Interviewer: A lone arginine stands among the acidic and small side chains of this helical site, on a DinB family protein from a Planctomycetota bacterium. The binder is a nanobody.

Target sequence: MSETDPEKLAERYIAAVDAFDERMRSVPSELVDYRENSESWSARDIALHVADVDQLLGLRLRQILSDESPNLAAINTSANILRLRKARVDRALALEILASTSAMNAALVEILTPDEIARKGHHPHGHDVTAGDIAVFLAMHIEAHVKQIARVLKAAQAR

Starting binder: QVQLQESGGGLVQPGGSLRLSCAASGFTDGLAARGWFRQAPGKEREFVAASNSRLGTTNYADSVKGRFTISTDNAKNTVYLQMNSLNSGDTAVYYCAARRNPYVNVERPRYYYYWGQGTQVTVSS

A model of the two together, with the target as the first chain:
């Protein structure tokens, strides 16, 4: 059964952010840009992507809360990571952005009312999502990428 | 991984003083805030004090302001809680907590990722 308690959702999300911060800082600097192949992401790529998507999901949450049945913002995250990699943004900036945006997003999540949790927006892929769905995905997305960092680091150390 | 270990609890008479310590070990790089919470039997865990080294701020629960002081020793990765003018209302298990996000509300126990095991403080005549 899915968690719908807004305070527990915010708790899960911030725990994921802390876990991500710890894991990302622990990646040795000489391995932060390692990619298994030309189609794989490095730890730096993951950090930039997570910070970027956290901003996107935060915007979608605000759209649902402020507008009636909005068309939710879209970006091509795969294409965007290529541009972010080219820009060579430091993982430290990504962690700062994530810490800032997640604090604001968590403040909004923890005060969601039952009616707000059920409010809908139109996802770019043609289905509806609720504010509650966004709150869950804020945490789940980061949790998945914490696991991804572990896999990338293990592969880097095995070569 | 971060481990937190409290020490310094014990039995003290009303009006007395105690100093609690909380040593952090493991991967402590990036810890931004450290705090103290307490839980009396049958009650919810409540905020006592926090130090946010990233923002340079300290916060105290109203019930302890002027009596308790939080401080840090960065060389030892240790945070302290000096407790003066103790009364029976201060009897509780005291928990040390820490987190990496400097911006979330420091008084909310749900926003702390790392926790110690607790140390008992008992104020009685």
């Amino acid at each position: 059964m899915s968690e719908t308690d807004p305070e527990k959702l915010a708790e899960r999300y911030i725990a994921a952010v802390d876990a991500f911060d710890e894991r990302m800082r622990s990646v040795p600097s000489e391995l932060v840009d390692y990619r298994e192949n030309s189609e794989s992401w490095s730890a730096r790529d993951i950090a930039l992507h997570v910070a970027d998507v956290d901003q996107l999901l935060g915007l979608r949450l605000r759209q649902i809360l402020s507008d009636e049945s909005p068309n939710l913002a879209a970006i091509n995250t795969s294409a965007n990571i290529l541009r972010l990699r080219k820009a060579r943004v430091d993982r430290a900036l990504a962690l700062e952005i994530l810490a800032s945006t997640s604090a604001m997003n968590a403040a909004l999540v923890e005060i969601l009312t039952p009616d707000e949790i059920a409010r809908k927006g139109h996802h770019p892929h043609g289905h509806d999502v609720t504010a509650g769905d966004i709150a869950v995905f804020l945490a789940m997305h980061i949790e998945a990428h914490v696991k991804q960092i572990a896999r990338v680091l293990k592969a880097a150390q095995a070569r | 991984q971060v481990q937190l270990q409290e020490s310094g609890g014990g039995l003290v008479q009303p009006g007395g003083s105690l100093r609690l310590s909380c040593a952090a070990s493991g991967f402590t790089d990036g810890l931004a805030a450290r705090g103290w919470f307490r839980q009396a039997p049958g009650k919810e865990r409540e905020f006592v004090a926090a130090s946010n080294s990233r923002l340079g701020t300290t916060n105290y629960a109203d019930s302890v302001k002027g009596r308790f002081t939080i401080s840090t020793d960065n060389a030892k990765n240790t945070v302290y809680l000096q407790m003066n003018s103790l009364n029976s209302g201060d009897t509780a298990v005291y928990y040390c907590a820490a987190r990496r996000n400097p911006y979330v509300n420091v008084e909310r126990p749900r926003y702390y990722y790392y926790w110690g095991q607790g140390t008992q403080v008992t104020v009685s005549s």

How should I read your answers?

Designer: Every structure and binding effect here is a computed prediction, not a laboratory measurement. Numbering runs sequentially along each chain, without an antibody scheme, so that target arginine is R25. Each trial is compared with the template, the best design so far.

Interviewer: The first trial is Y113F. In the binder's CDR3, Y113 rests on target A15, D18 and A19. Worth it?

Designer: Probably, yes. A large gain in binding is predicted, and this becomes the template. F113 lies against target I14, A15 and D18, while binder F27 also reaches E22. Losing the hydroxyl likely lets the ring settle toward the nonpolar I14.

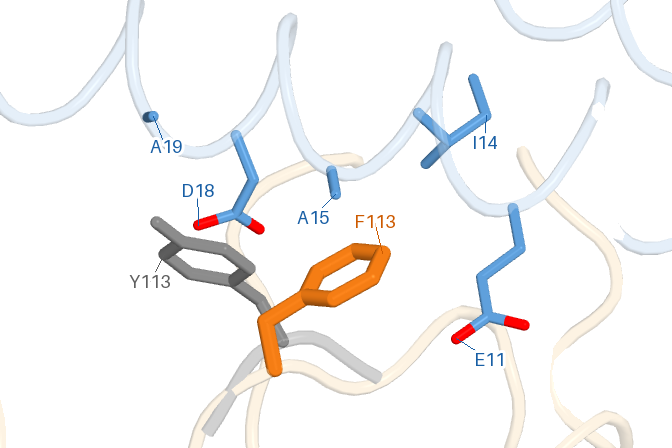
Y113F near target I14, A15, D18 and A19, with the old side chain gray, the new one orange and target residues blue. Only one of the repeated predictions is pictured each time, with dashes for its possible hydrogen bonds; some don't hold up in repeat predictions, and the text doesn't count them.

Interviewer: Next is F27D+R54K+Y103R. F27 in CDR1 touches target E22, R25 and S26. R54 in CDR2 pairs with E96, and Y103 in CDR3 hydrogen-bonds to E96 and covers A99 and S100. True or false: this binds less well than the template.

Designer: True, far less well in the prediction. No reliable binding position emerges. Replacing both aromatic rings with charges may remove needed packing, but the edits can't be judged separately.

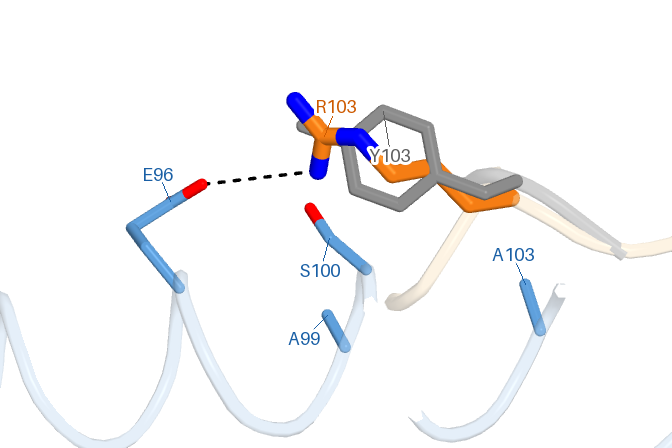
Y103R beside target E96, A99, S100 and A103.

Interviewer: Binder D29, in CDR1, only grazes target R25. Quick check on D29F: gain, loss or wash?

Designer: A predicted loss, although F29 now lies against R25. That added contact doesn't explain the result; perhaps an acid simply suits the arginine's surroundings better.

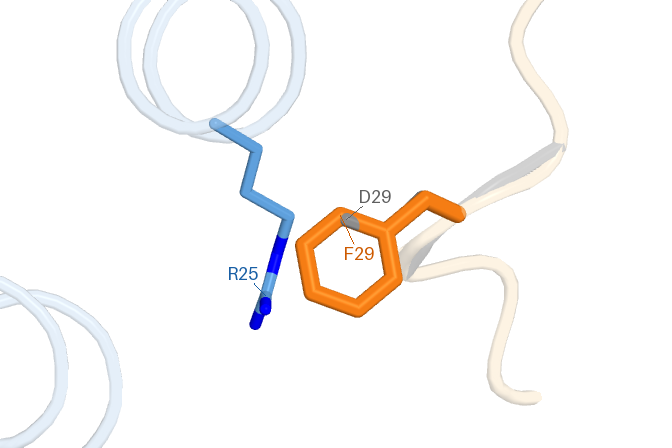
D29F beside target R25.

Interviewer: Binder R34 in CDR1 and V106 in CDR3 make no lasting target contact, while F113 sits on I14, A15 and D18. Does R34Y+V106T+F113R reduce affinity?

Designer: Yes, it is predicted to fall sharply. Y34 and T106 stay off the target, and R113 shifts to A19 and forms a salt bridge with E22. Binder R100 loses its backbone hydrogen bond to D18 and its pairing with D21. The new arginine may disturb that neighbor, though it isn't the only edit.

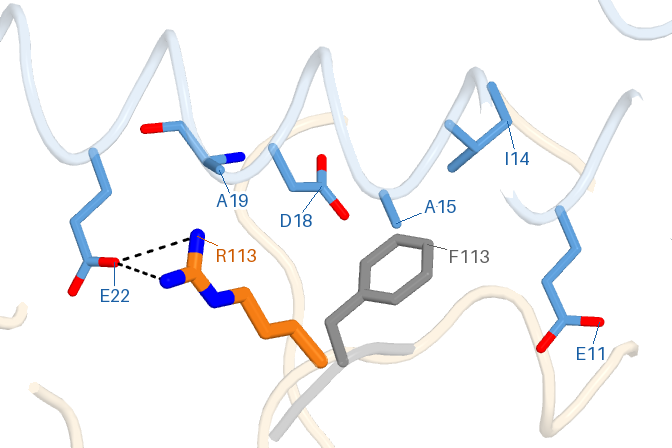
F113R near target I14, A15, D18, A19 and E22.

Interviewer: Binder V104, in CDR3, nestles against target I14 and A103, with F113 also on I14. True or false: V104S+F113R would boost affinity.

Designer: False; computed affinity drops steeply. S104 has no stable contact, and R113 touches D18 and A19 and again pairs with E22. Both side chains leave I14, which suggests that an extra salt bridge can't replace this nonpolar packing.

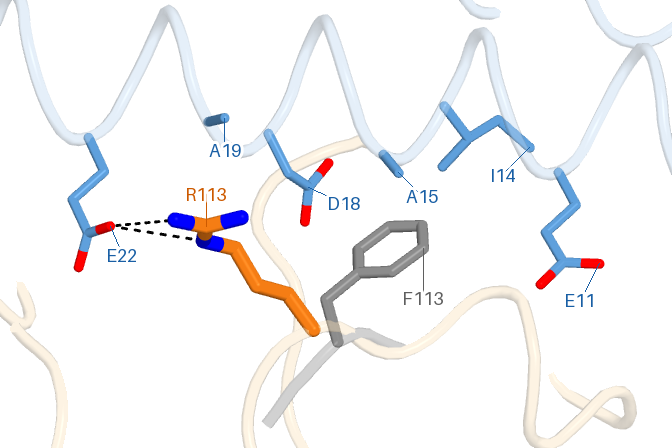
F113R among target I14, A15, D18, A19 and E22.

Interviewer: Binder F27 lies over target E22, R25 and S26. R100, in CDR3, forms salt bridges with D18, D21 and E22, though it sits near the like-charged R25. Is F27N+R100E worth synthesizing for tighter binding?

Designer: No, it is predicted to bind far worse, with no convincing placement on the target. A glutamate would face an acidic cluster, so repulsion is plausible, but the lost ring at 27 may also matter.

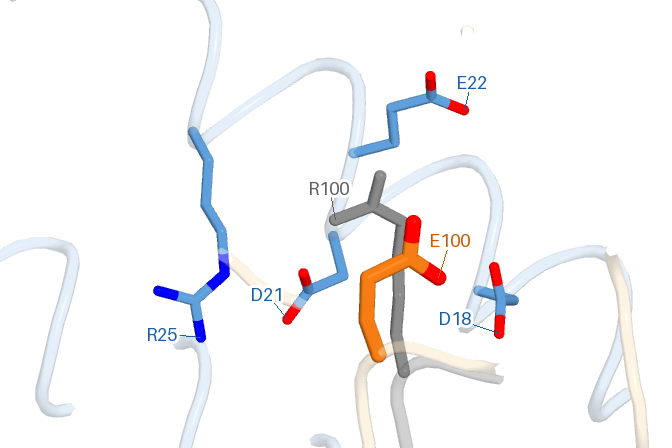
R100E laid onto the earlier design's pose, near target D18, D21, E22 and R25.

Interviewer: What about R100Y alone, replacing that binder arginine amid target D18, D21 and E22? Worth it?

Designer: Probably not; a large fall in binding is predicted. Y100 still touches those acids and keeps the backbone hydrogen bond to D18, but the salt bridges are gone. As a single edit, it suggests that filling the space isn't enough and the positive charge matters.

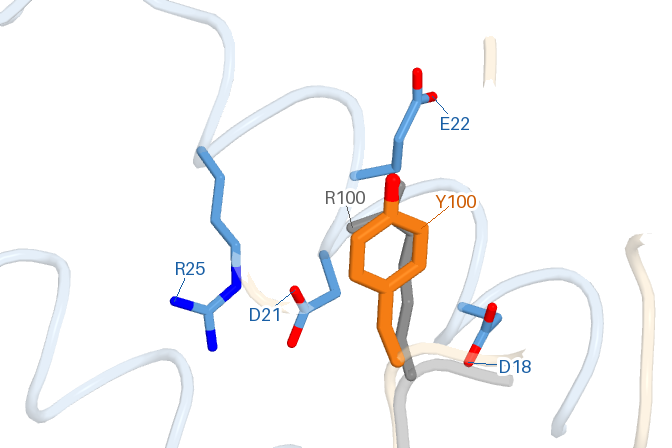
R100Y beside target D18, D21, E22 and R25.

Interviewer: Binder A33 in CDR1 and P109 in CDR3 have no steady contact with the target. True or false: with A33V+P109A, the binder no longer binds as well.

Designer: False; it is predicted to bind better, and both edits join the template. Neither new residue engages the target, but binder R110 gains a salt bridge with target E110. A change in loop shape could be responsible, though I can't credit either edit alone.

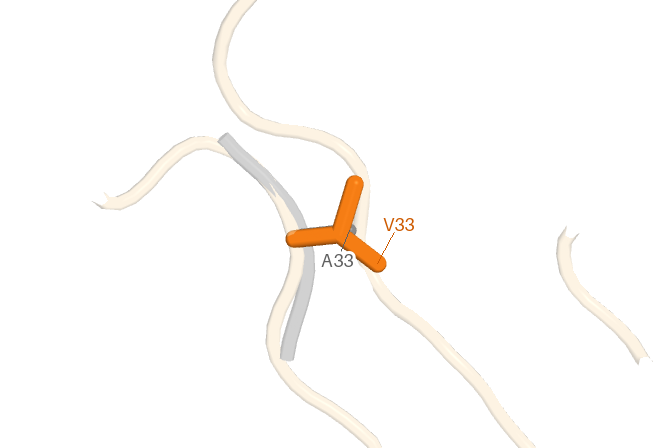
A33V, with no target residue close enough to be drawn.

Interviewer: Now F27L+R100L+Y111N. Binder F27 covers target E22, R25 and S26, and R100 pairs with D18 and E22. Y111, in CDR3, lies on A10 and I14 and hydrogen-bonds to E110. Gain, loss or wash?

Designer: A large predicted loss, with no trustworthy bound arrangement. The charge at 100 and both rings go together, probably weakening the interface along much of its length.

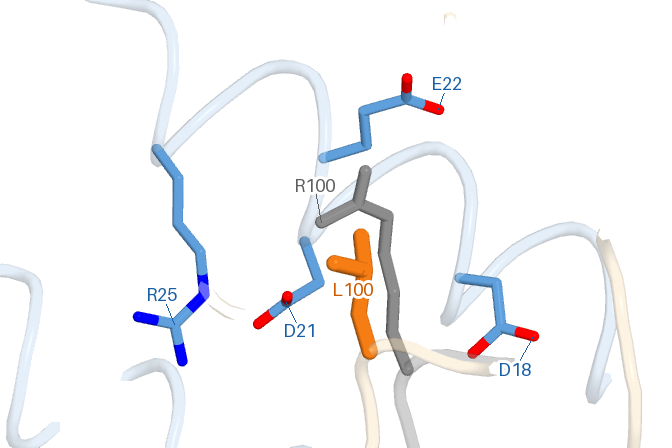
R100L near target D18, D21, E22 and R25.

Interviewer: Binder R108, in CDR3, leans on target E110 and forms a salt bridge with it. Does R108K reduce affinity?

Designer: No, predicted affinity stays about level, and the template is unchanged. K108 holds no steady contact, so that bridge seems dispensable, perhaps because binder R110 and Y111 also engage E110 in the template.

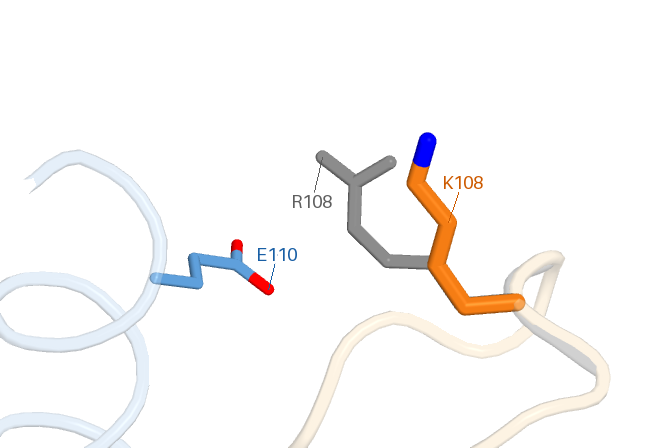
R108K beside target E110.

Interviewer: Binder Y111 spans target A10 and I14 and hydrogen-bonds to E110. True or false: Y111H would boost affinity.

Designer: False; modelled affinity goes down. H111 keeps I14 and the hydrogen bond but loses A10, and binder R110 trades its bridge to E110 for one to E11. The smaller, more polar ring probably covers this patch less well.

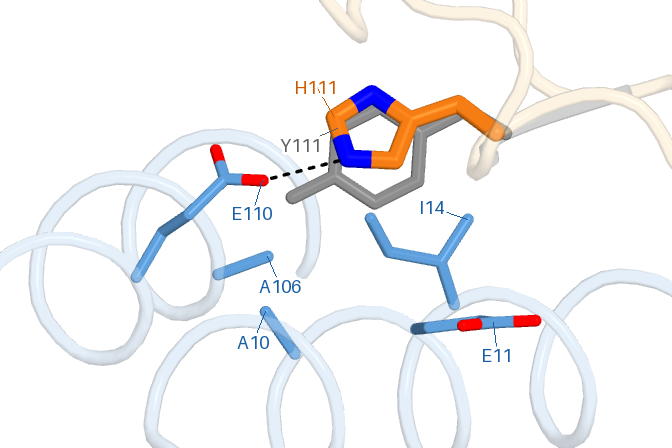
Y111H near target A10, I14 and E110.

Interviewer: Binder N105 and A109, both in CDR3, lack stable target contacts, while F113 touches I14, A15 and D18. Is N105P+A109P+F113Y worth making?

Designer: No, it is expected to bind worse. The prolines stay off the target, and Y113 loses I14. Binder R100 also loses its salt bridge to D18, and Y114 its hydrogen bond there. That fits the earlier preference for phenylalanine, although the prolines may contribute.

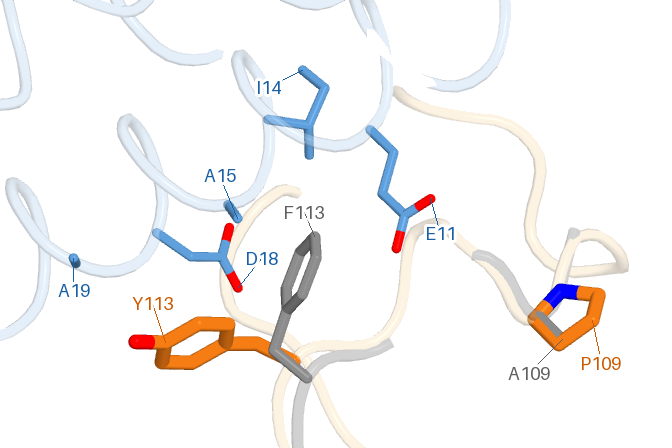
F113Y and A109P, with target I14, A15, D18 and A19.

Interviewer: I'm thinking about G30Y+R100H. Binder G30, in CDR1, just brushes target D21 and R25, and R100 bridges to D18 and E22. Worth it?

Designer: Probably not; binding is predicted to fall a long way. Y30 rests on R25, and H100 touches D18 and E22 without salt bridges. Histidine is shorter and mostly neutral, so it likely replaces arginine poorly. The effect of Y30 can't be separated out.

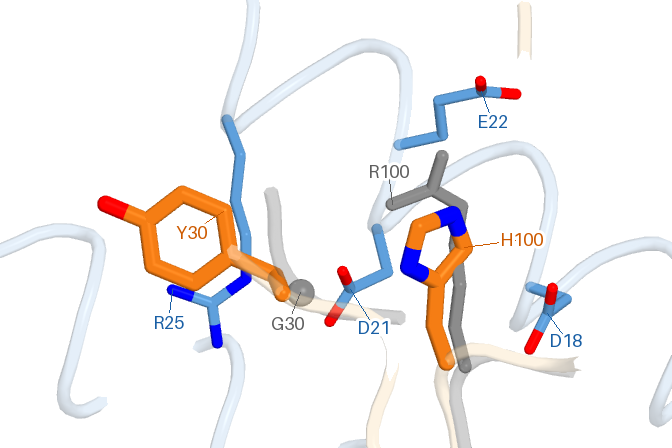
R100H and G30Y near target D18, D21, E22 and R25.

Interviewer: Take F27K+R100K+N101M. Binder F27 contacts target E22, R25 and S26, and R100 pairs with D18 and E22. N101, in CDR3, hydrogen-bonds to S102 and the A99 backbone. True or false: this binds less well.

Designer: True, predicted binding is weaker. K27 loses hold of the target, K100 retains only the E22 bridge, and M101 swaps its hydrogen bonds for contact with D18 and D21. Lysine may not span the acids as arginine's broad tip does, but any of these losses could matter.

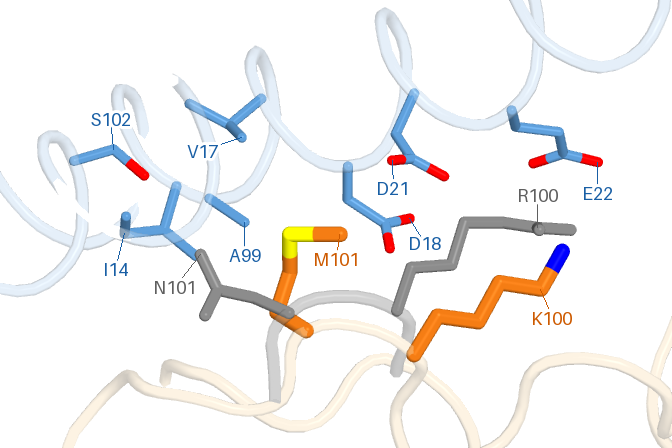
R100K and N101M near target D18, D21, E22, A99 and S102.

Interviewer: Binder R34 and N105 have no lasting target contact, and R108 pairs with target E110. R34M+N105P+R108K: gain, loss or wash?

Designer: A predicted gain, and all three enter the template. M34 and P105 remain off the target, while K108 keeps the E110 bridge. The contacts don't explain the improvement. R108K alone was neutral, so the other edits or the combination may help, perhaps by steadying CDR3.

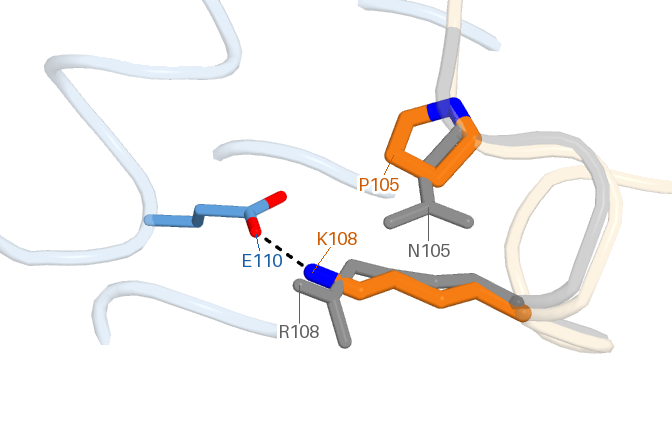
R108K and N105P, with target E110.

Interviewer: Binder L31, in CDR1, has no steady target contact, K108 pairs with E110, and F113 sits on I14, A15 and D18. Does L31I+K108R+F113Y reduce affinity?

Designer: Yes, greatly, in the prediction. I31 stays off the target and R108 keeps the bridge, but Y113 slides from I14 toward A19. Binder R100 and Y114 again lose their salt bridge and hydrogen bond to D18. The tyrosine is the likeliest cause, though it isn't isolated here.

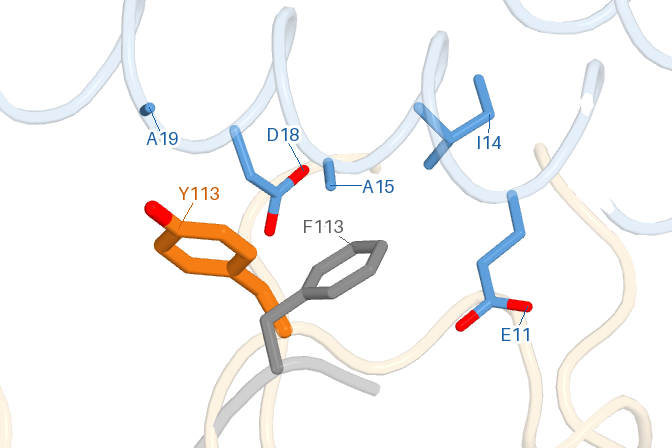
F113Y beside target I14, A15, D18 and A19.

Interviewer: Which design comes out best overall?

Designer: The one carrying A33V+R34M+N105P+R108K+P109A+Y113F. It is predicted to bind far better than the start, with a confidently modelled interface.

Final binder: QVQLQESGGGLVQPGGSLRLSCAASGFTDGLAVMGWFRQAPGKEREFVAASNSRLGTTNYADSVKGRFTISTDNAKNTVYLQMNSLNSGDTAVYYCAARRNPYVPVEKARYYFYWGQGTQVTVSS

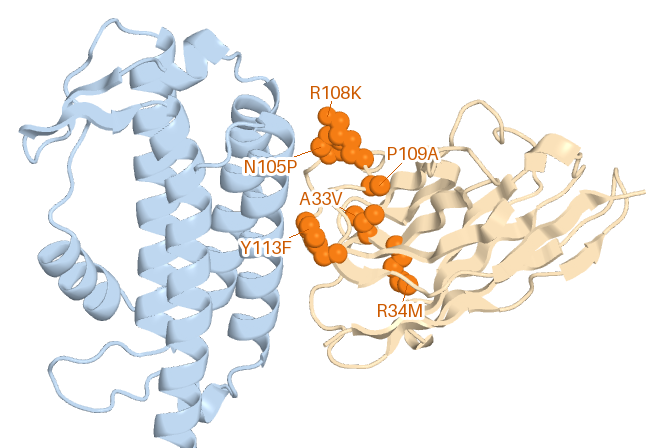
The final complex, with the target pale blue, the binder pale orange and side chains that differ from the start as orange spheres.

Interviewer: So what does this target want from a binder?

Designer: The predictions favor arginine at binder position 100, facing target D18, D21 and E22, and nonpolar cover for target I14. That cover comes from phenylalanine at 113, tyrosine at 111 and valine at 104, though the valine is never changed alone.

The best design also keeps binder F27 against target R25, N101 hydrogen-bonded to S102, R54 and Y103 at E96, and R110 paired with E7 and E110. Their individual worth is less certain. Position 108 accepts lysine or arginine, and loop residues that don't touch the target can still matter.

The predictions argue against removing the charge at 100, putting tyrosine or arginine at 113, shrinking the ring at 111, or placing phenylalanine at 29. Even on this acidic surface, they favor keeping the packing on I14 over trading it for another salt bridge.